# Side-chain changes in a minibinder against a phage terminase small subunit

The target was a P27 family phage terminase small subunit from Bacillales, and the sequence used may represent a single domain. Its site was a largely helical surface on which aromatic and aliphatic side chains lay beside acidic and other polar residues.

Target sequence: MAKPSRKAQDELIQKEIDRINSIFINLPENKREVAKELIERIAFMTIQLEILEETIKTKGPTYLFKQGNQKMLIENPAQKSYNTTMNRYTSAYDKLFTLIDKLNEKNSDEDETEDI

Starting minibinder, 63 residues: MSEEEELKELIERLRELERRLKGRDPIKGVVIKLLIKEAEKASEKDMKEFIKIIRYFLKELEQ

Folding the sequences together gives this model.
């Protein structure tokens, strides 16, 4: 995916929110309200992960960074951001799926993160 | 086919999908892995809902 404009990113995020809501449309309203924050965070992270993947593929491990009139060779920070965001994405989606099985459970989660 | 048997069959299809996504689409692969994990824990009351959700993901991702 080429890097979308800010407006295009907002539209993609909203489309993803709508898709995830349609998947969970049969949840009771109280579970849907609890899930709303998770769904919004997941949708944002989905779009960011896609952009980060494209950046990693396109720019490689180092690239020229332009700031004003200066050019610098820097390491691609997208790899670290991708790994961090993927962990958060995994955790949020795991919580969303557990709402199917547990009513109104919002507090402590088990430490079920897995290395990918 | 009973809901339990249908769910088990759908989980097997998800496992095949997860294997195909491994290394190719980690964003979708994570979601499929988590869906399998939760569907395997499903109580009888939740099986119908998991069947619907799994069918959605299979329709979207097997194409």
């Amino acid at each position: 995916m080429a890097k979308p404009s800010r407006k295009a990113q907002d539209e993609l995020i909203q489309k993803e929110i709508d898709r995830i809501n349609s998947i969970f449309i049969n949840l009771p309203e109280n579970k849907r309200e609890v899930a709303k924050e998770l769904i919004e965070r997941i949708a944002f992270m989905t779009i960011q992960l896609e952009i980060l993947e494209e950046t990693i593929k396109t720019k490689g491990p180092t690239y020229l960074f332009k700031q004003g009139n200066q050019k610098m060779l820097i390491e691609n920070p997208a790899q670290k951001s991708y790994n961090t965001t993927m962990n958060r994405y995994t955790s949020a989606y795991d919580k969303l799926f557990t709402l199917i099985d547990k009513l109104n459970e919002k507090n402590s989660d088990e430490d079920e993160t897995e290395d990918i | 086919m009973s809901e339990e048997e249908e769910l088990k069959e759908l989980i097997e299809r998800l496992r095949e999908l997860e294997r195909r996504l491994k290394g190719r689409d980690p964003i979708k692969g994570v979601v499929i892995k988590l869906l399998i994990k939760e569907a395997e824990k499903a109580s009888e009351k939740d099986m119908k809902e998991f069947i619907k959700i799994i069918r959605y993901f299979l329709k979207e991702l097997e194409q």

All structures and outcomes described here were predicted by computation, and none was measured in an assay.

In the starting model, binder helix 2 ran along target Y89, T90, Y93, D94 and F97, while helix 3 reached target I23, F24, I100 and D101. Each design changed binder residues in the parent, the best design up to that point, and was compared with it.

## 1. D46S

Binder D46, in helix 3, lay against target D101, bringing like charges together. The predicted effect of serine was positive, and this design became the parent. S46 hydrogen-bonded to target D101 and touched N104. Exchanging charge repulsion for a hydrogen bond probably explained the gain.

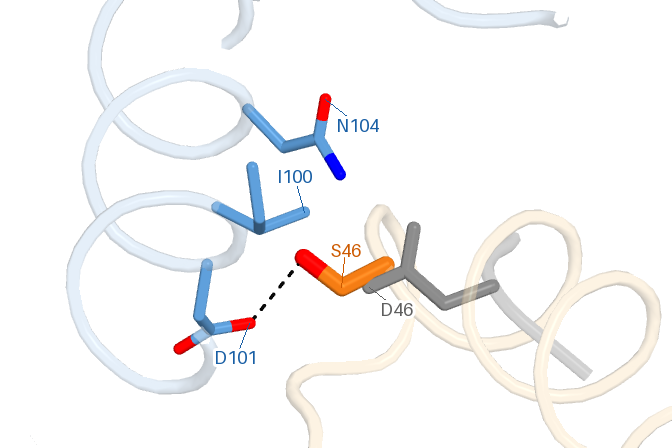
D46S beside target I100, D101 and N104, with the old side chain in gray, the new one in orange and target residues in blue. Only one of the repeated predictions is pictured each time, with dashes for its possible hydrogen bonds; the text counts only contacts that most of the models share.

## 2. L35V

In helix 2, binder L35 rested on target F97. The calculation strongly disfavored valine. V35 still reached F97, but binder V31 lost its contact with that ring, suggesting that the shorter, β-branched side chain disturbed the surrounding packing.

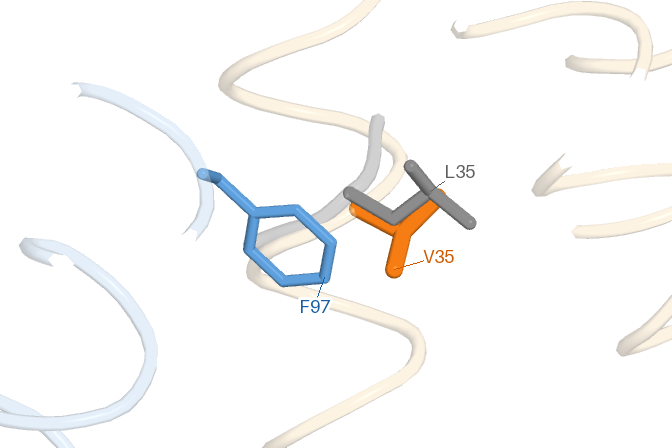
L35V beside target F97.

## 3. L35I

The same leucine on target F97 was changed to its isomer, isoleucine. This design ranked lower than the parent. I35 kept the contact, and binder V30 gained one with target Y89, so the contacts did not explain the decline. Side-chain shape may have mattered.

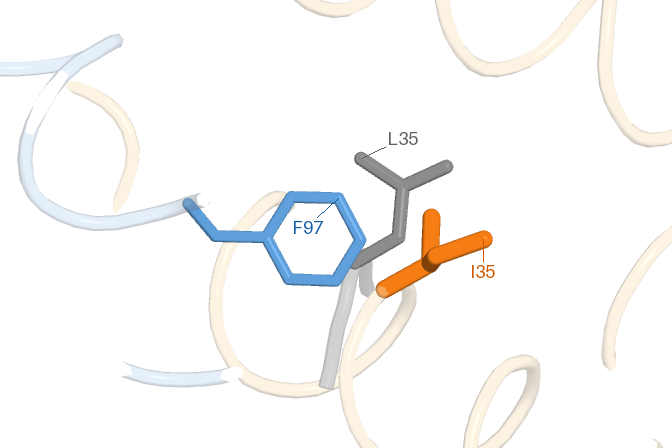
L35I beside target F97.

## 4. I27R+F57Y

Binder I27 touched target L49, E50 and Y89, and binder F57 lay against target I23 and F97. The pair of changes was computed to be strongly unfavorable. The binder could not be placed reliably on the target, and neither change could be singled out as the cause.

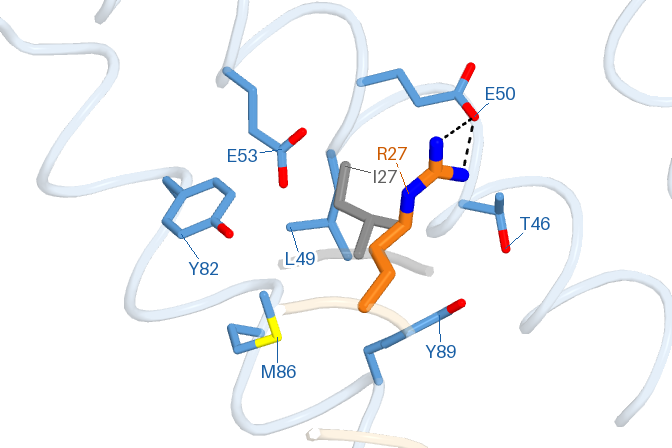
I27R among target L49, E50, E53 and Y89.

## 5. A42V+F57Y

Binder A42, in a loop, only grazed target D101, while F57 sat on target I23 and F97. The calculation favored this design, and both changes were carried forward with D46S.

V42 remained at the margin. Y57 kept the phenylalanine's contacts and added packing and a hydrogen bond with target Y93. Binder I27 and V30 also gained contacts with target E53 and Y89, respectively. A ring that retains hydrophobic packing while offering a hydroxyl plausibly suited this spot, although neither change was tested alone.

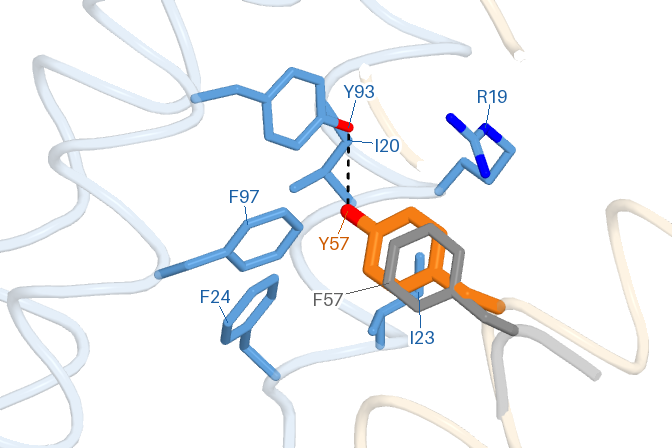
F57Y among target I23, Y93 and F97.

## 6. L34P+E38N

Binder L34 nestled among target T90, Y93, D94 and F97. Binder E38 touched target F97 and hydrogen-bonded to T98, close to the like charge of D101. The predicted effect was strongly negative. The binder adopted a different pose, with both new residues near target E37. Proline may have distorted helix 2, though its effect was not separated from that of asparagine.

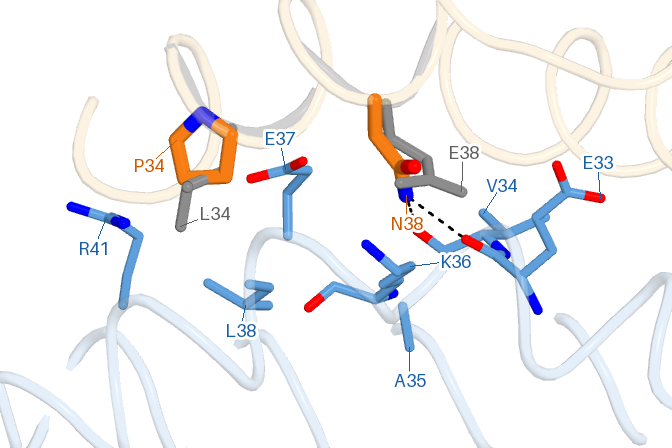
L34P+E38N in superimposed models, with target E33, V34, E37, L38 and R41.

## 7. V30I+I53M

Binder V30 contacted target Y89 and T90, and binder I53 contacted target F24 and I100. With both replaced, the design ranked far lower. No dependable pose emerged. A bulkier or longer side chain may have fitted poorly at either position, despite remaining hydrophobic.

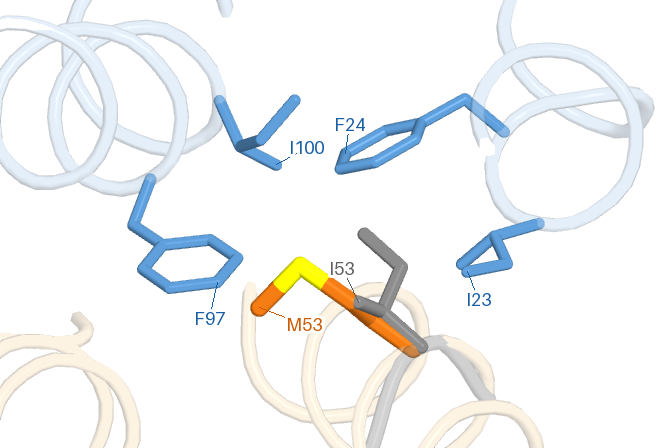
I53M overlaid on the parent's pose, with target I23, F24, F97 and I100.

## 8. I27R+L34P

Binder I27 lay against target L49, E50, E53 and Y89, and binder L34 against target T90, Y93, D94 and F97. The combination was heavily disfavored by the calculation. R27 formed salt bridges with target E50 and E53, and P34 kept the leucine's partners, but binder K45 lost its contacts with target N104 and E105. Changes in helix 2 thus appeared to unsettle helix 3.

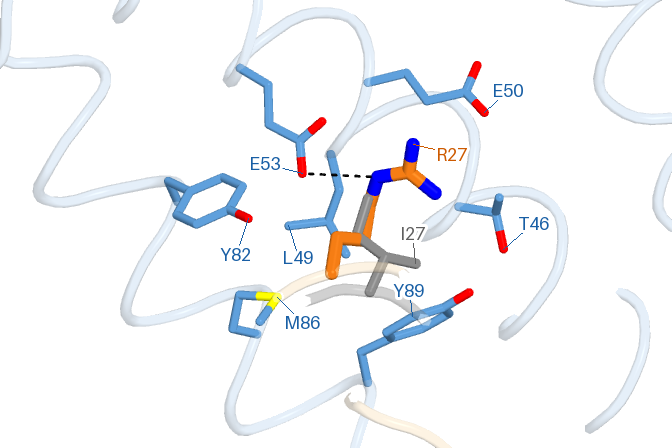
I27R with target L49, E50, E53 and M86.

## 9. L35N

Binder L35, on target F97, was changed to asparagine. This was computed to be highly unfavorable, and the binder's placement became uncertain. A polar amide was probably a poor substitute for leucine against an aromatic ring.

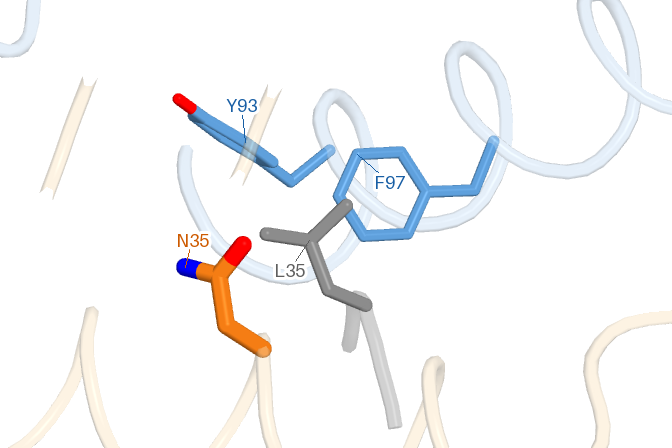
L35N beside target Y93 and F97.

## 10. I27R+E38N

Binder I27 adjoined target L49, E50, E53 and Y89, while binder E38 met target F97 and T98 near D101. The predicted effect was roughly neutral, and the parent was retained.

R27 paired with target E50 and E53. N38 stayed on target F97, hydrogen-bonded to D94 and T98, and placed no negative charge near D101. Binder K45, however, again lost target N104 and E105, so gains and losses may have cancelled.

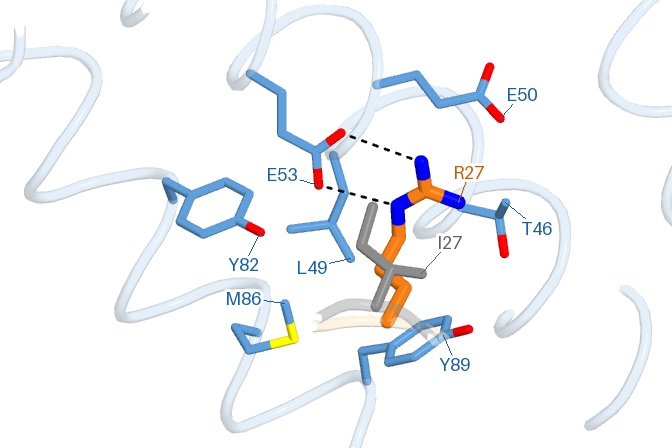
I27R with target E50, E53, M86 and Y89.

## 11. K45D

Binder K45, in helix 3, lay along target N104 and E105 and hydrogen-bonded to S108 and the N104 backbone. The aspartate design ranked far below the parent and yielded no trustworthy pose. A short, acidic side chain presumably could not reproduce those bonds and would be repelled by target E105.

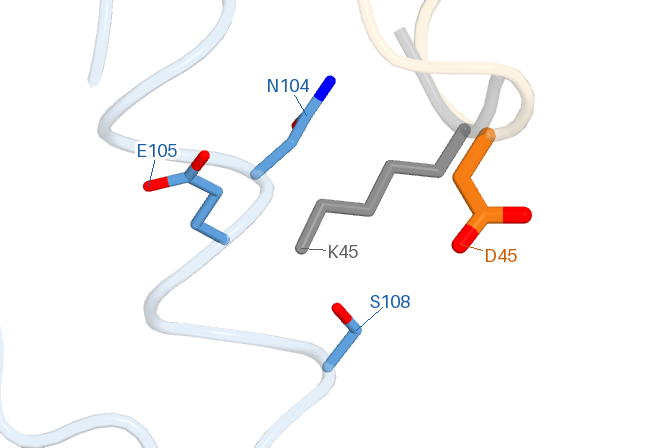
K45D overlaid on the parent's pose, with target N104, E105 and S108.

## 12. L35V+E49A

Binder L35 touched target F97, and binder E49 rested on target L27 and I100. Together the changes had a large negative predicted effect. V35 stayed on F97, but A49 only brushed target N104, and binder E38 lost its hydrogen bond to target T98. A new salt bridge from binder K45 to target D109 evidently did not compensate. Because L35V had been costly alone, the share due to alanine was unclear.

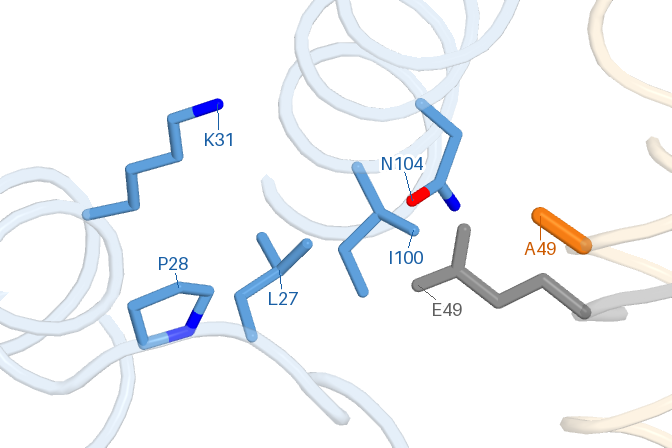
E49A with target L27, I100 and N104.

## 13. S43T+Y56G

Binder S43, in the loop, hydrogen-bonded to target D101 through both backbone and side chain. Binder Y56 hydrogen-bonded to target S22 and leaned on I23. The calculation strongly disfavored this design. T43 made no lasting target contact, G56 scarcely reached I23, and binder K45 lost target N104. Either the altered loop or the removal of a ring for helix-weakening glycine could have been responsible.

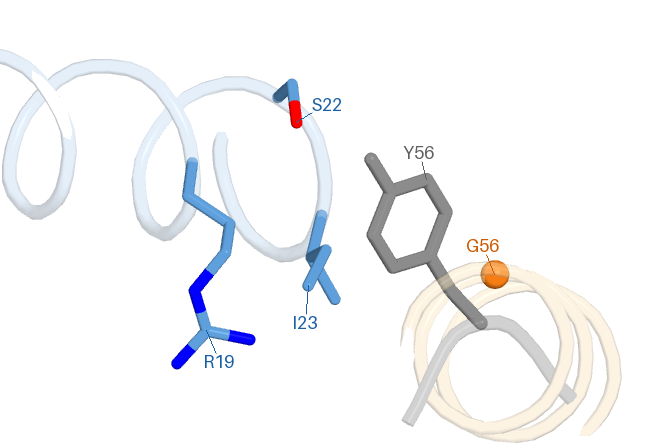
Y56G with target R19, S22 and I23.

## 14. L35I

Isoleucine again replaced binder L35 on target F97, now in a parent carrying V42 and Y57. It ranked much lower. I35 maintained the contact, but hydrogen bonds from binder E38 to target T98 and from binder K45 to the target N104 backbone disappeared. As with valine, branching near the backbone may have altered how the helices sat.

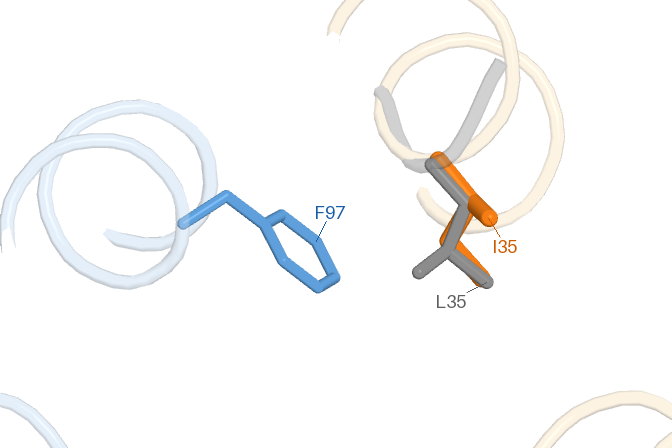
L35I next to target F97.

## 15. K37N+E60K

Binder K37 formed a salt bridge with target D94, whereas binder E60 only skimmed target R19. The pair was computed to be very unfavorable, with no well-defined pose. Losing the salt bridge and placing a positive charge near R19 were both plausible causes.

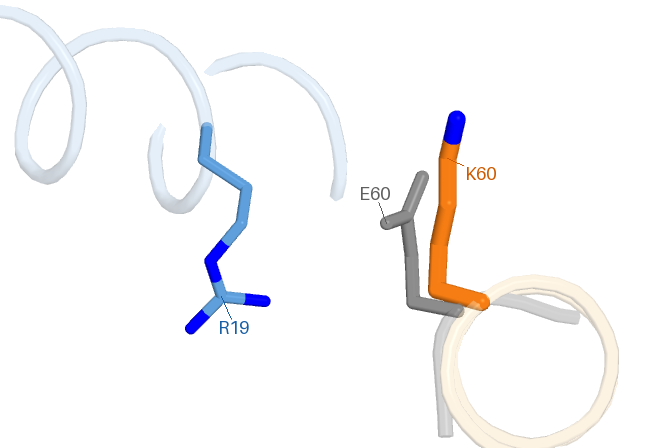
E60K beside target R19.

## 16. K45E+E49Q

Binder K45 engaged target N104, E105 and S108, and binder E49 lay on target L27 and I100. The predicted effect was negative. E45 had no stable partner, Q49 kept only I100, and binder F50 and Y57 lost packing with target F97 and Y93, respectively. This agreed with K45D in suggesting that an acid was poorly suited to position 45, although E49Q may have contributed.

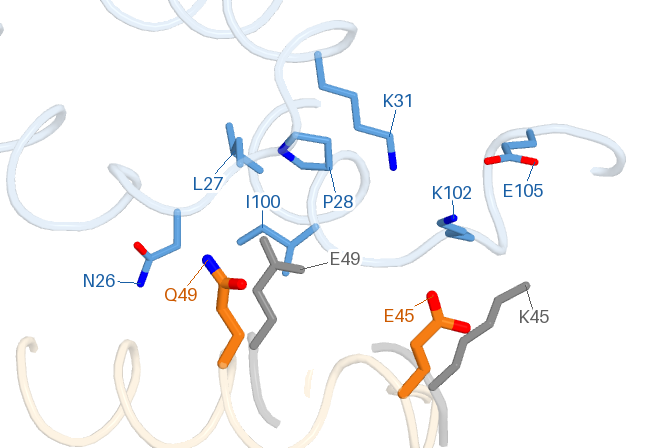
K45E+E49Q with target L27, I100 and E105.

## 17. V31W+L34M

Binder V31 and L34 both lay on target Y93 and F97, with the former also reaching Y89 and the latter T90 and D94. The design was strongly disfavored by the calculation. The pose shifted, carrying both new side chains toward target I20 and I23, while binder I27, V30 and L35 lost target Y89, T90 and F97, respectively. Tryptophan may have been too large for the valine's place, but methionine's role was unresolved.

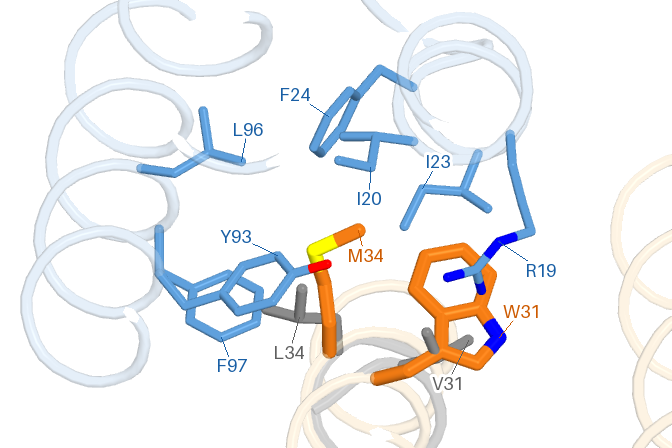
V31W+L34M in superimposed models, with target I20, I23, Y93 and F97.

## 18. I27R

Binder I27, against target L49, E50, E53 and Y89, was now changed alone. Arginine was computed to be strongly unfavorable. Its salt bridges to E50 and E53 formed again, but binder V30 lost target Y89 and binder K45 lost its bond to the target N104 backbone. The ion pairs apparently did not repay the disturbance elsewhere. Comparison with design 10 suggested that E38N had offset this penalty, although E38N was never tested alone.

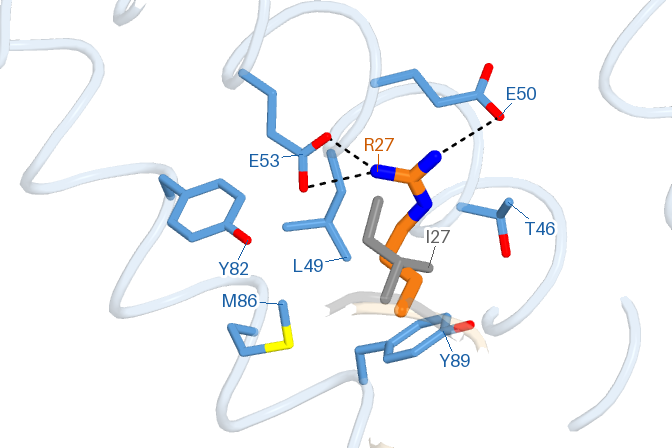
I27R with target L49, E50, E53 and Y89.

## 19. V42K

Binder V42 made only glancing contact with target D101. With lysine there, the design ranked far lower. K42 formed a salt bridge with D101, but binder E38 lost its bond to target T98 and binder K45 lost target N104. The new pairing seemed to come at the expense of the neighboring polar contacts.

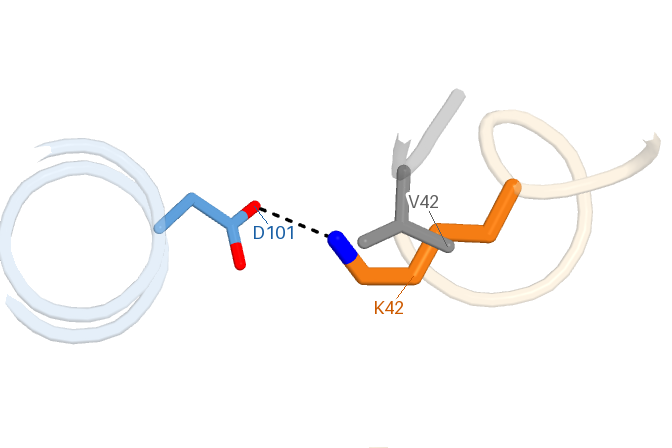
V42K beside target D101.

## The resulting binder and the target's preferences

The best design overall was design 5, which carried A42V+D46S+F57Y. It ranked far higher than the starting design, and its interface was predicted with confidence.

Final sequence: MSEEEELKELIERLRELERRLKGRDPIKGVVIKLLIKEAEKVSEKSMKEFIKIIRYYLKELEQ

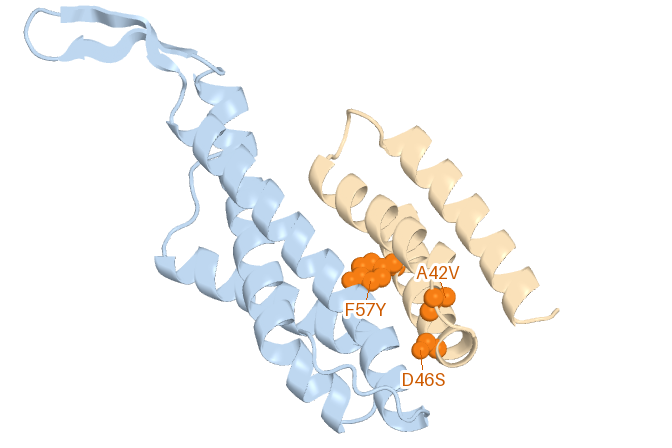
The final complex, with the target in pale blue, the binder in pale orange and the side chains changed by A42V+D46S+F57Y as orange spheres.

The predictions favored an aliphatic face on binder helix 2, formed by I27, V30, V31, L34 and L35, over target Y89, T90, Y93 and F97. The evidence was firmest at position 35, where leucine outranked valine, isoleucine and asparagine. On helix 3, binder F50 and I53 extended the hydrophobic surface, while tyrosines at 56 and 57 combined ring packing with hydrogen bonds to target S22 and Y93.

Along the acidic edge, the preferred design placed binder serines 43 and 46 at target D101, binder K37 at target D94, and binder K45 along target N104, E105 and S108.

The predictions argued against acids at binder positions 45 and 46 and, on the weaker evidence of paired changes, against proline at 34, glycine at 56 and greater bulk at 30 or 31. They also disfavored adding a salt bridge through I27R or V42K alone. What they favored was a closely fitted hydrophobic center, bordered by polar side chains that complemented the target without displacing their neighbors.